# Designing a nanobody against a PD-(D/E)XK endonuclease-like protein

The target is a Bacteroidota protein containing a PD-(D/E)XK endonuclease-like domain, and the sequence used may be just one domain of it.

Target sequence: MNIVQHPKLSPLFQASEKVLNERDIITPERILRPDRINIHRDRSVTIIDYKTGSPKEQYEYQINSYAMVLQDMGYRVKEKLLVYSNHDKIVINKT

Starting nanobody: EVQLVESGGGLVQAGGSLRLSCAASGFTISLYTAYWYRQAPGKEREWVAAITTSGKTNYADSVKGRFTISRDNSKNTVYLQMNSLKPEDTAVYYCNVQRNTPSGYYYDYWGQGTQVTVSS

Here is the predicted structure of the unmutated complex.
């Protein structure tokens, strides 16, 4: 099972989804580059970062920082998903 | 105890105005991005407006020029001024506030909603 076929993720990969992939978010303090942002019709967003290996606290800090910047742009954060793909296993960590 | 309480809804004629209030207790509303949502019977909830912690505002196309979101930090309250109301604005209006911190604190509070009914 790959990431786009996973039952919890497949709706986020439909062709009708408005998506930003690997787009820089430039702030006065830093540049942020989330892997994927789905922008929903109600102006909420789902933030997705892909990882391999074991969970690390720095990954949570990173996605939470993306969420804070997107809220400062006026988006509501619906979900923050860390997607671990190790071998044939996919683990979704909601933060 | 954390609460968001909406008020100011009611029955109004088309072309009229209402001002909704969203009063926060138990937390400081200025630390949050605030939103107004609405839901008409049988329809999906839709976004109406947002005001960020820096005071930047955003509006749905259907309400631009007619609705104004604002915040009074001294009263710990967010407002929605609704002018030139139309029957299609009839809905339950919900206040929502959200905050994410890099350290992982996540706050997402909703009010109970206030009914707005616009008669033709």

The site combined a helical stretch of the target, from Tyr61 to Met73, the following loop, Gly74 to Lys78, and nearby Lys80 and Arg41 to Arg43. Numbering runs sequentially along each chain, without an antibody scheme, and substitutions always refer to the nanobody.

All structures and binding effects here came from computation rather than experiment. Each mutant was built on the baseline, the best design so far, and compared with it.

## N100P + T101S

This pair was predicted to be very harmful, leaving no reliable pose. In the binding loop CDR3, Asn100 had hydrogen-bonded to the target's Gln71 and Lys80, while Thr101 only grazed it. Proline cannot donate hydrogen bonds and restricts the backbone, either of which may have mattered.

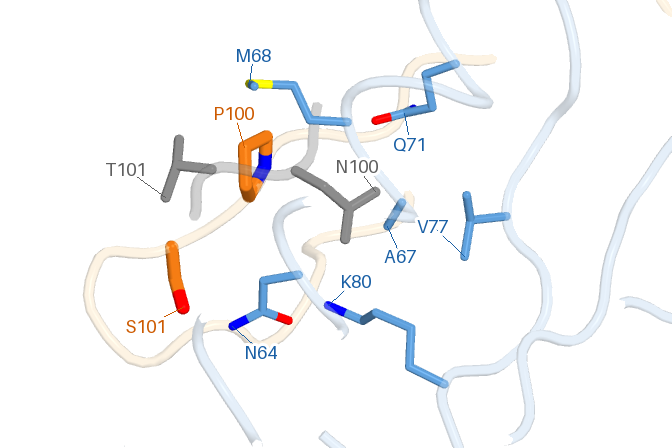
N100P + T101S near the target's Gln71 and Lys80, with old side chains gray, new ones orange and target residues blue. The close-ups each come from a single predicted structure, whose polar contacts are dashed; some don't hold up in repeat predictions, and the text doesn't count them.

## R99Y + D108Q

The prediction was for severe harm. CDR3's Arg99 had little contact, but Asp108 formed a salt bridge with the target's Arg76. Neutral glutamine cannot replace that charge pairing, which may explain why no convincing complex emerged.

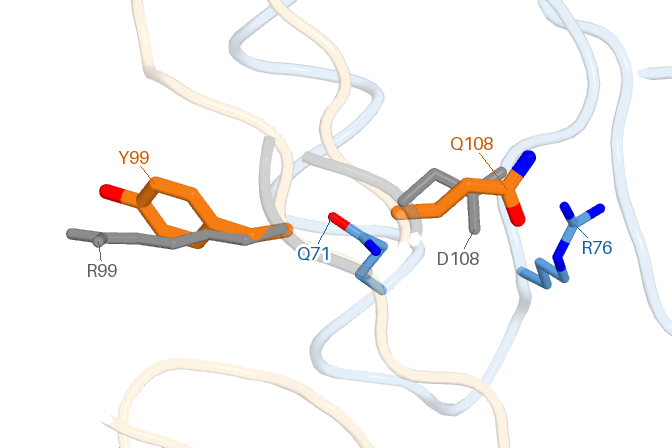
R99Y + D108Q near the target's Gln71 and Arg76.

## Y35N + P102L + D108S

Together these were predicted to be very harmful, with no dependable pose. CDR1's Tyr35 had packed against the target's Tyr75 and Arg76, and CDR3's Pro102 against its Tyr61 and Met68. Losing both the ring and Asp108's charge plausibly stripped support from Arg76.

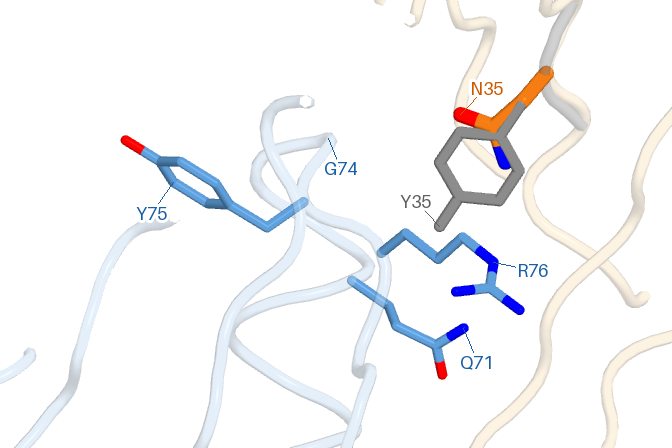
Y35N near the target's Tyr75 and Arg76.

## Y35S + T101Y

Serious harm was predicted here too, although Asp108 remained. Serine is too short to fill the space Tyr35 occupied against the target's loop. Without a credible pose, crowding by the new Tyr101 could not be excluded.

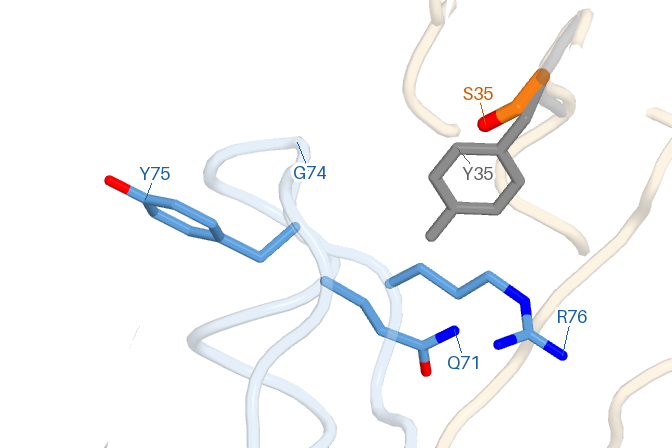
Y35S beside the target's Gly74, Tyr75 and Arg76.

## S54V + Q98H + D108W

This mutant's substitutions were predicted to be very harmful, and its placement was uncertain. CDR2's Ser54 had no steady contact, whereas CDR3's Gln98 hydrogen-bonded to the target's Gln71 and Val77 backbone. Histidine may not span those partners, and tryptophan removed Asp108's charge.

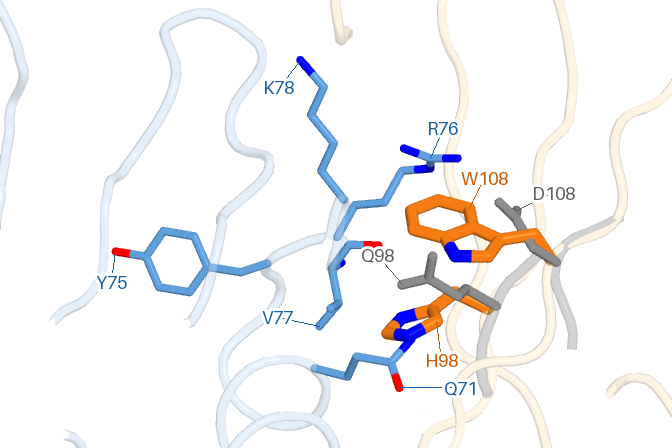
Q98H + D108W near the target's Gln71, Arg76 and Val77.

## N96S + N100K

Changing both CDR3 asparagines was predicted to do great harm, and no trustworthy pose resulted. Asn96 had hydrogen-bonded to the target's Arg76, which shorter serine might not reach. Lys100 would also bring a positive charge near the target's Lys80.

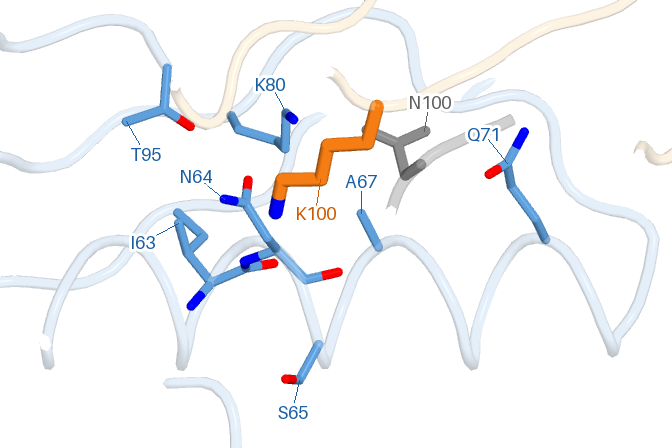
N100K near the target's Ala67, Gln71 and Lys80.

## N58Y + Y106F

These were predicted to be helpful and entered the baseline. CDR2's Asn58 had rested against the target's Arg43, while the larger Tyr58 covered its Met73 and Gly74 and hydrogen-bonded to its Asp72 backbone. In CDR3, Phe106 packed against the target's Val77, which tyrosine had only brushed.

The nanobody's Ser54 also gained a hydrogen bond to Asp72, though its Trp47 and Gln98 lost some contacts. Better packing probably drove the gain, but neither substitution was tested alone.

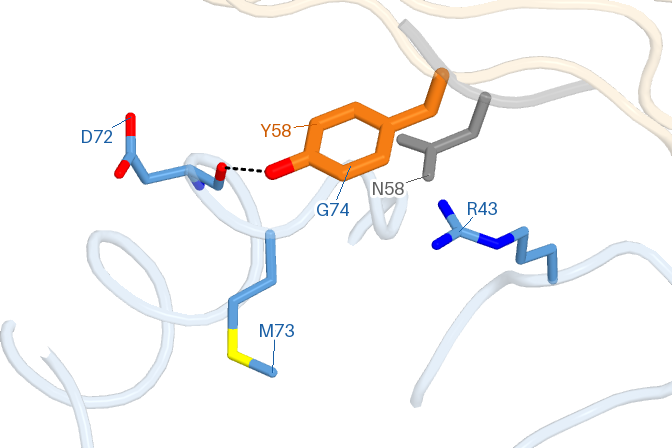
N58Y among the target's Arg43, Asp72, Met73 and Gly74.

## T53R + T101G

The pair was predicted to be harmless but brought no gain, so the baseline stood. Arg53 gave an idle CDR2 position a salt bridge to the target's Asp72, while Gly101 stayed peripheral. The nanobody's Ser54 and Tyr58 lost their hydrogen bonds to Asp72, suggesting an exchange of partners.

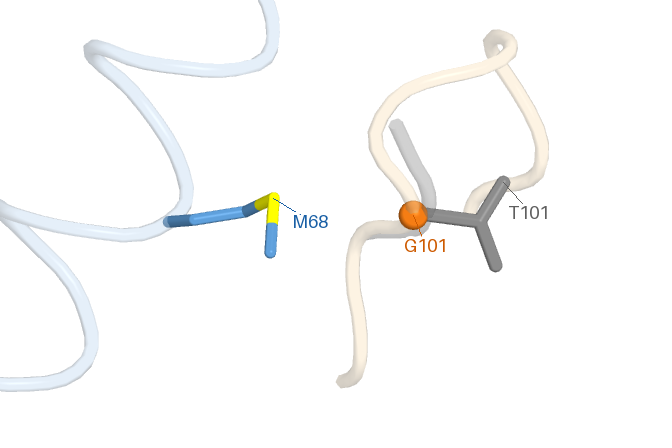
T101G near the target's Met68.

## Y35D + Q98Y + G104T

Predictions marked this trio as very harmful, with no convincing pose. Aspartate removed Tyr35's ring, and tyrosine replaced Gln98's hydrogen-bonding amide with bulk. CDR3's Gly104 had made little contact, but its flexibility may have mattered.

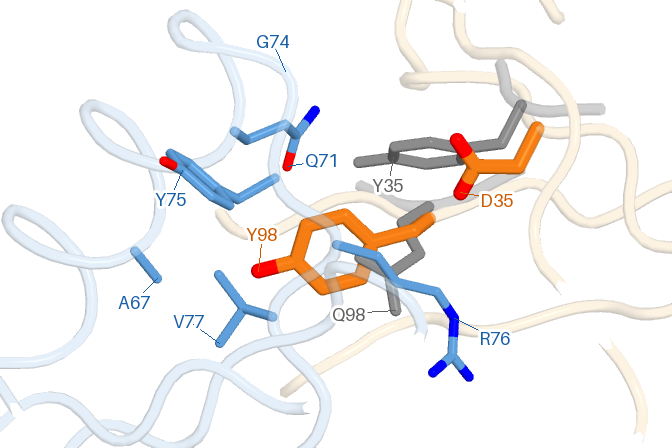
Y35D + Q98Y near the target's Gln71, Tyr75, Arg76 and Val77.

## Y58R + T101S

A very harmful effect was predicted, and the complex became uncertain. Arginine would replace Tyr58's ring on the target's Met73 and Gly74 with a positive charge near its Arg43. However, T101S had now appeared in two badly scoring mutants and could not be cleared.

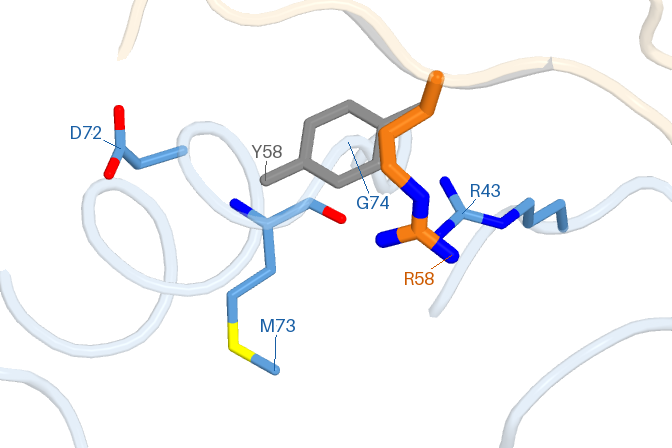
Y58R near the target's Arg43, Met73 and Gly74.

## A50K + G104S

These too were predicted to be very harmful, giving no reliable pose. The old contacts explained little, since CDR2's Ala50 only skimmed the target's Gly74, and Gly104 its Asn64 and Lys80. Lysine may not have fitted, or serine may have constrained CDR3.

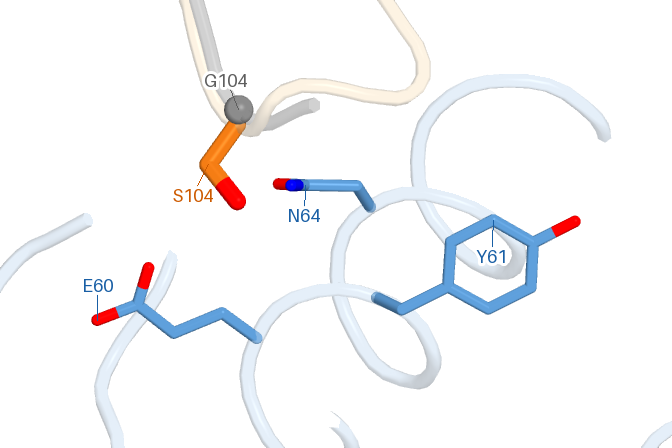
G104S near the target's Tyr61 and Asn64.

## Q98E + N100Y

Severe harm was again the prediction, without a credible pose. Glutamate keeps Gln98's shape but cannot donate a hydrogen bond to the target's Val77 backbone. Tyrosine may have been too large for Asn100's place against the target's Ala67.

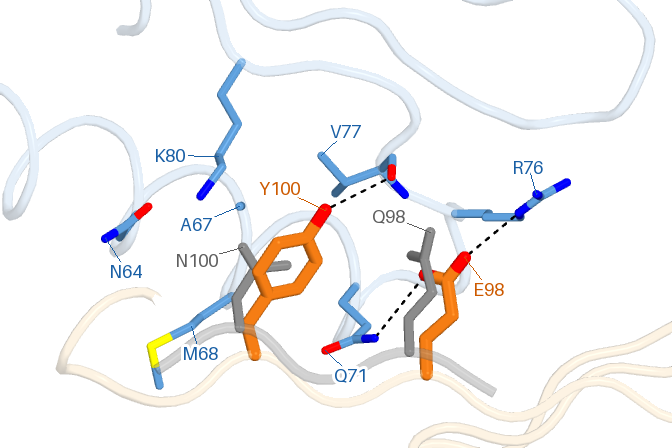
Q98E + N100Y near the target's Ala67, Gln71 and Val77.

## Y35F + P102I + F106L

This combination was predicted to be harmless, with no advantage, and was not kept. Phe35 lost tyrosine's hydrogen bond to the target's Tyr75 backbone but still packed on the loop, suggesting that the ring mattered more than the hydroxyl. Ile102 added contact with the target's Ser65, while Leu106 loosened on its Val77.

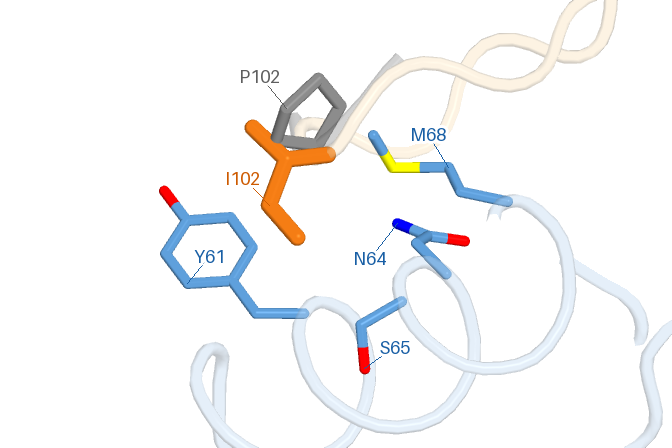
P102I beside the target's Tyr61, Ser65 and Met68.

## R99V + D108Y

The outcome was predicted to be very harmful, with no dependable complex. Arg99's faint contact with the target's Gln71 offered little explanation. Once more, the salt bridge from Asp108 to the target's Arg76 was removed, although never in isolation.

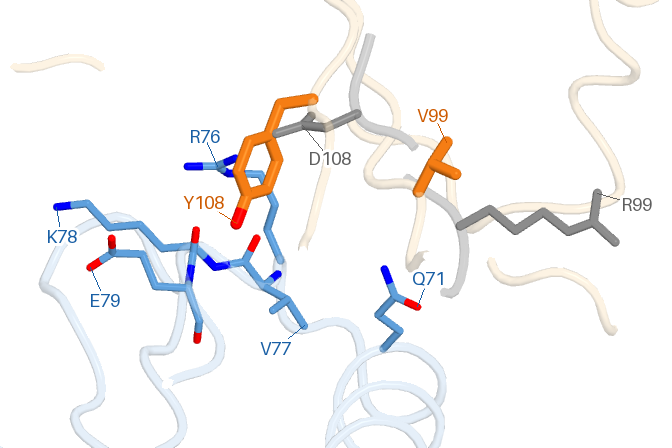
R99V + D108Y near the target's Gln71 and Arg76.

## S103R + F106L

Predicted to be harmless but no better, these left the baseline unchanged. CDR3's Ser103 had grazed the target's Asn64, and the longer Arg103 reached its Tyr61. Leu106 maintained packing on the target's Val77, so an aromatic ring seemed optional there.

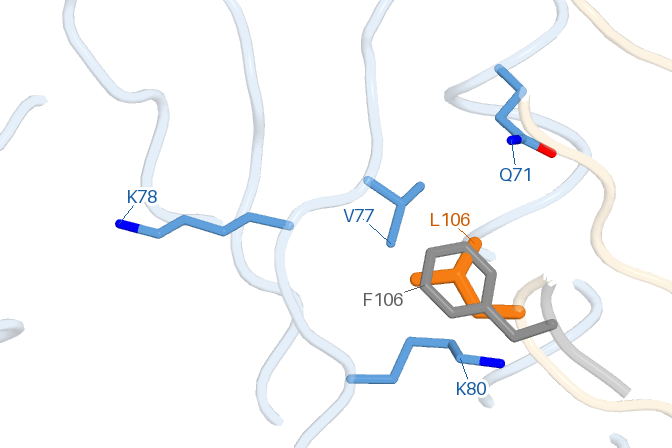
F106L near the target's Val77 and Lys80.

## Y35R + T52S + G104P

Great harm was predicted for this trio, which found no trustworthy pose. Arg35 would put a like charge beside the target's Arg76. Serine also trimmed CDR2's Thr52, which had packed on the target's Asp72, and proline would stiffen CDR3.

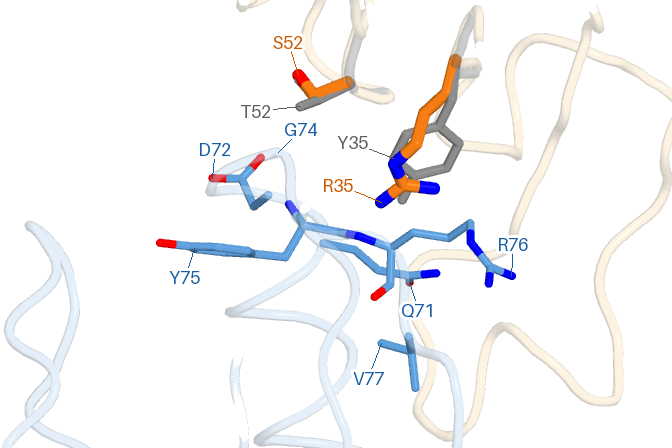
Y35R + T52S near the target's Asp72, Tyr75 and Arg76.

## T33A + N100I + P102L

These were predicted to be helpful and became part of the baseline. Ile100 gave up asparagine's hydrogen bonds to the target's Gln71 and Lys80, but packed against its Ala67, Met68 and Val77. That greasy patch apparently suited a compact nonpolar side chain, so lost hydrogen bonds alone probably did not explain the earlier results at position 100.

CDR1's Ala33 settled against the target's Gln71, which threonine had scarcely touched. Leu102 traded the target's Met68 for Ser65 while keeping Tyr61 and a backbone hydrogen bond to Asn64. The three shared the credit.

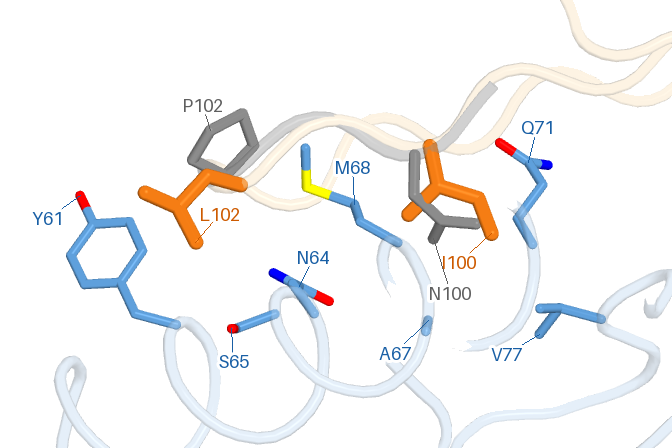
N100I + P102L against the target's Tyr61, Ala67, Met68 and Val77.

## A50L + T101V

The pair was predicted to be harmful, though less drastically than others, and was dropped. Leu50 packed on the target's Gly74, and Val101 gained a backbone hydrogen bond to its Asn64. These added contacts did not explain the decline.

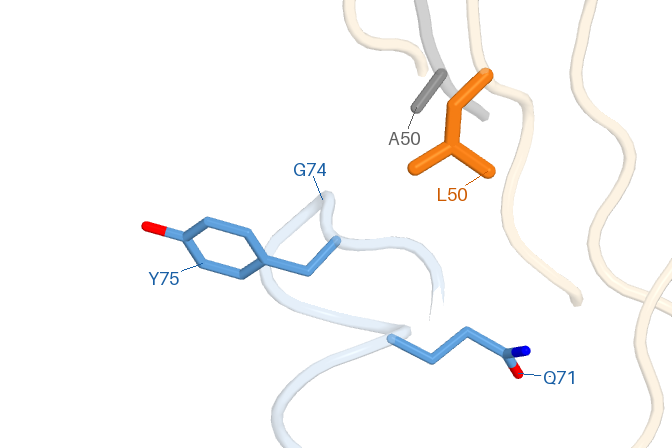
A50L beside the target's Gly74.

## The resulting design

The best design carried T33A + N58Y + N100I + P102L + Y106F. It was predicted to be far better than the start, with moderate confidence in its interface.

Final nanobody: EVQLVESGGGLVQAGGSLRLSCAASGFTISLYAAYWYRQAPGKEREWVAAITTSGKTYYADSVKGRFTISRDNSKNTVYLQMNSLKPEDTAVYYCNVQRITLSGYFYDYWGQGTQVTVSS

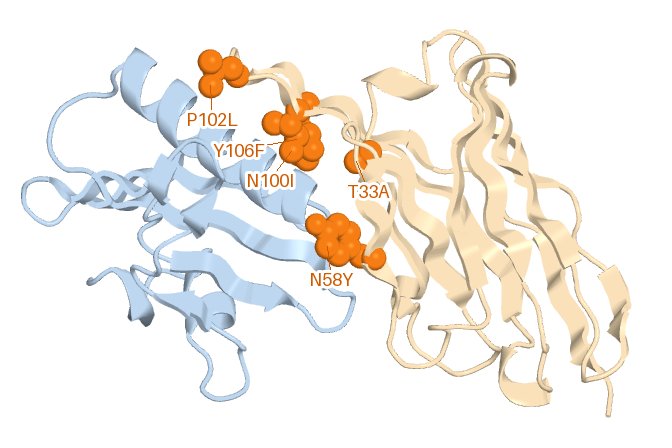
The final complex, with the target pale blue, the nanobody pale orange and side chains changed from the start as orange spheres.

## What this target wants

The predictions favored surrounding the target's Arg76 with the nanobody's Asp108, Asn96, Tyr37, Trp110 and an aromatic ring at 35. They also favored Gln98, bridging the target's Gln71 and Val77 backbone. Along the target's helix and Val77, the preferred design had alanine at nanobody position 33 and nonpolar side chains at 100, 102 and 106. Its Tyr58 covered the target's Met73 and Gly74, while Thr52, Ser54 and Lys56 engaged the target's Asp72.

The predictions argued against losing the ring at 35 or the charge at 108, replacing Gln98 or Gly104, enlarging Ala50, and placing proline, lysine or tyrosine at 100. Each warning rests on combined substitutions and remains an inference. Extra contacts alone did not guarantee a predicted gain.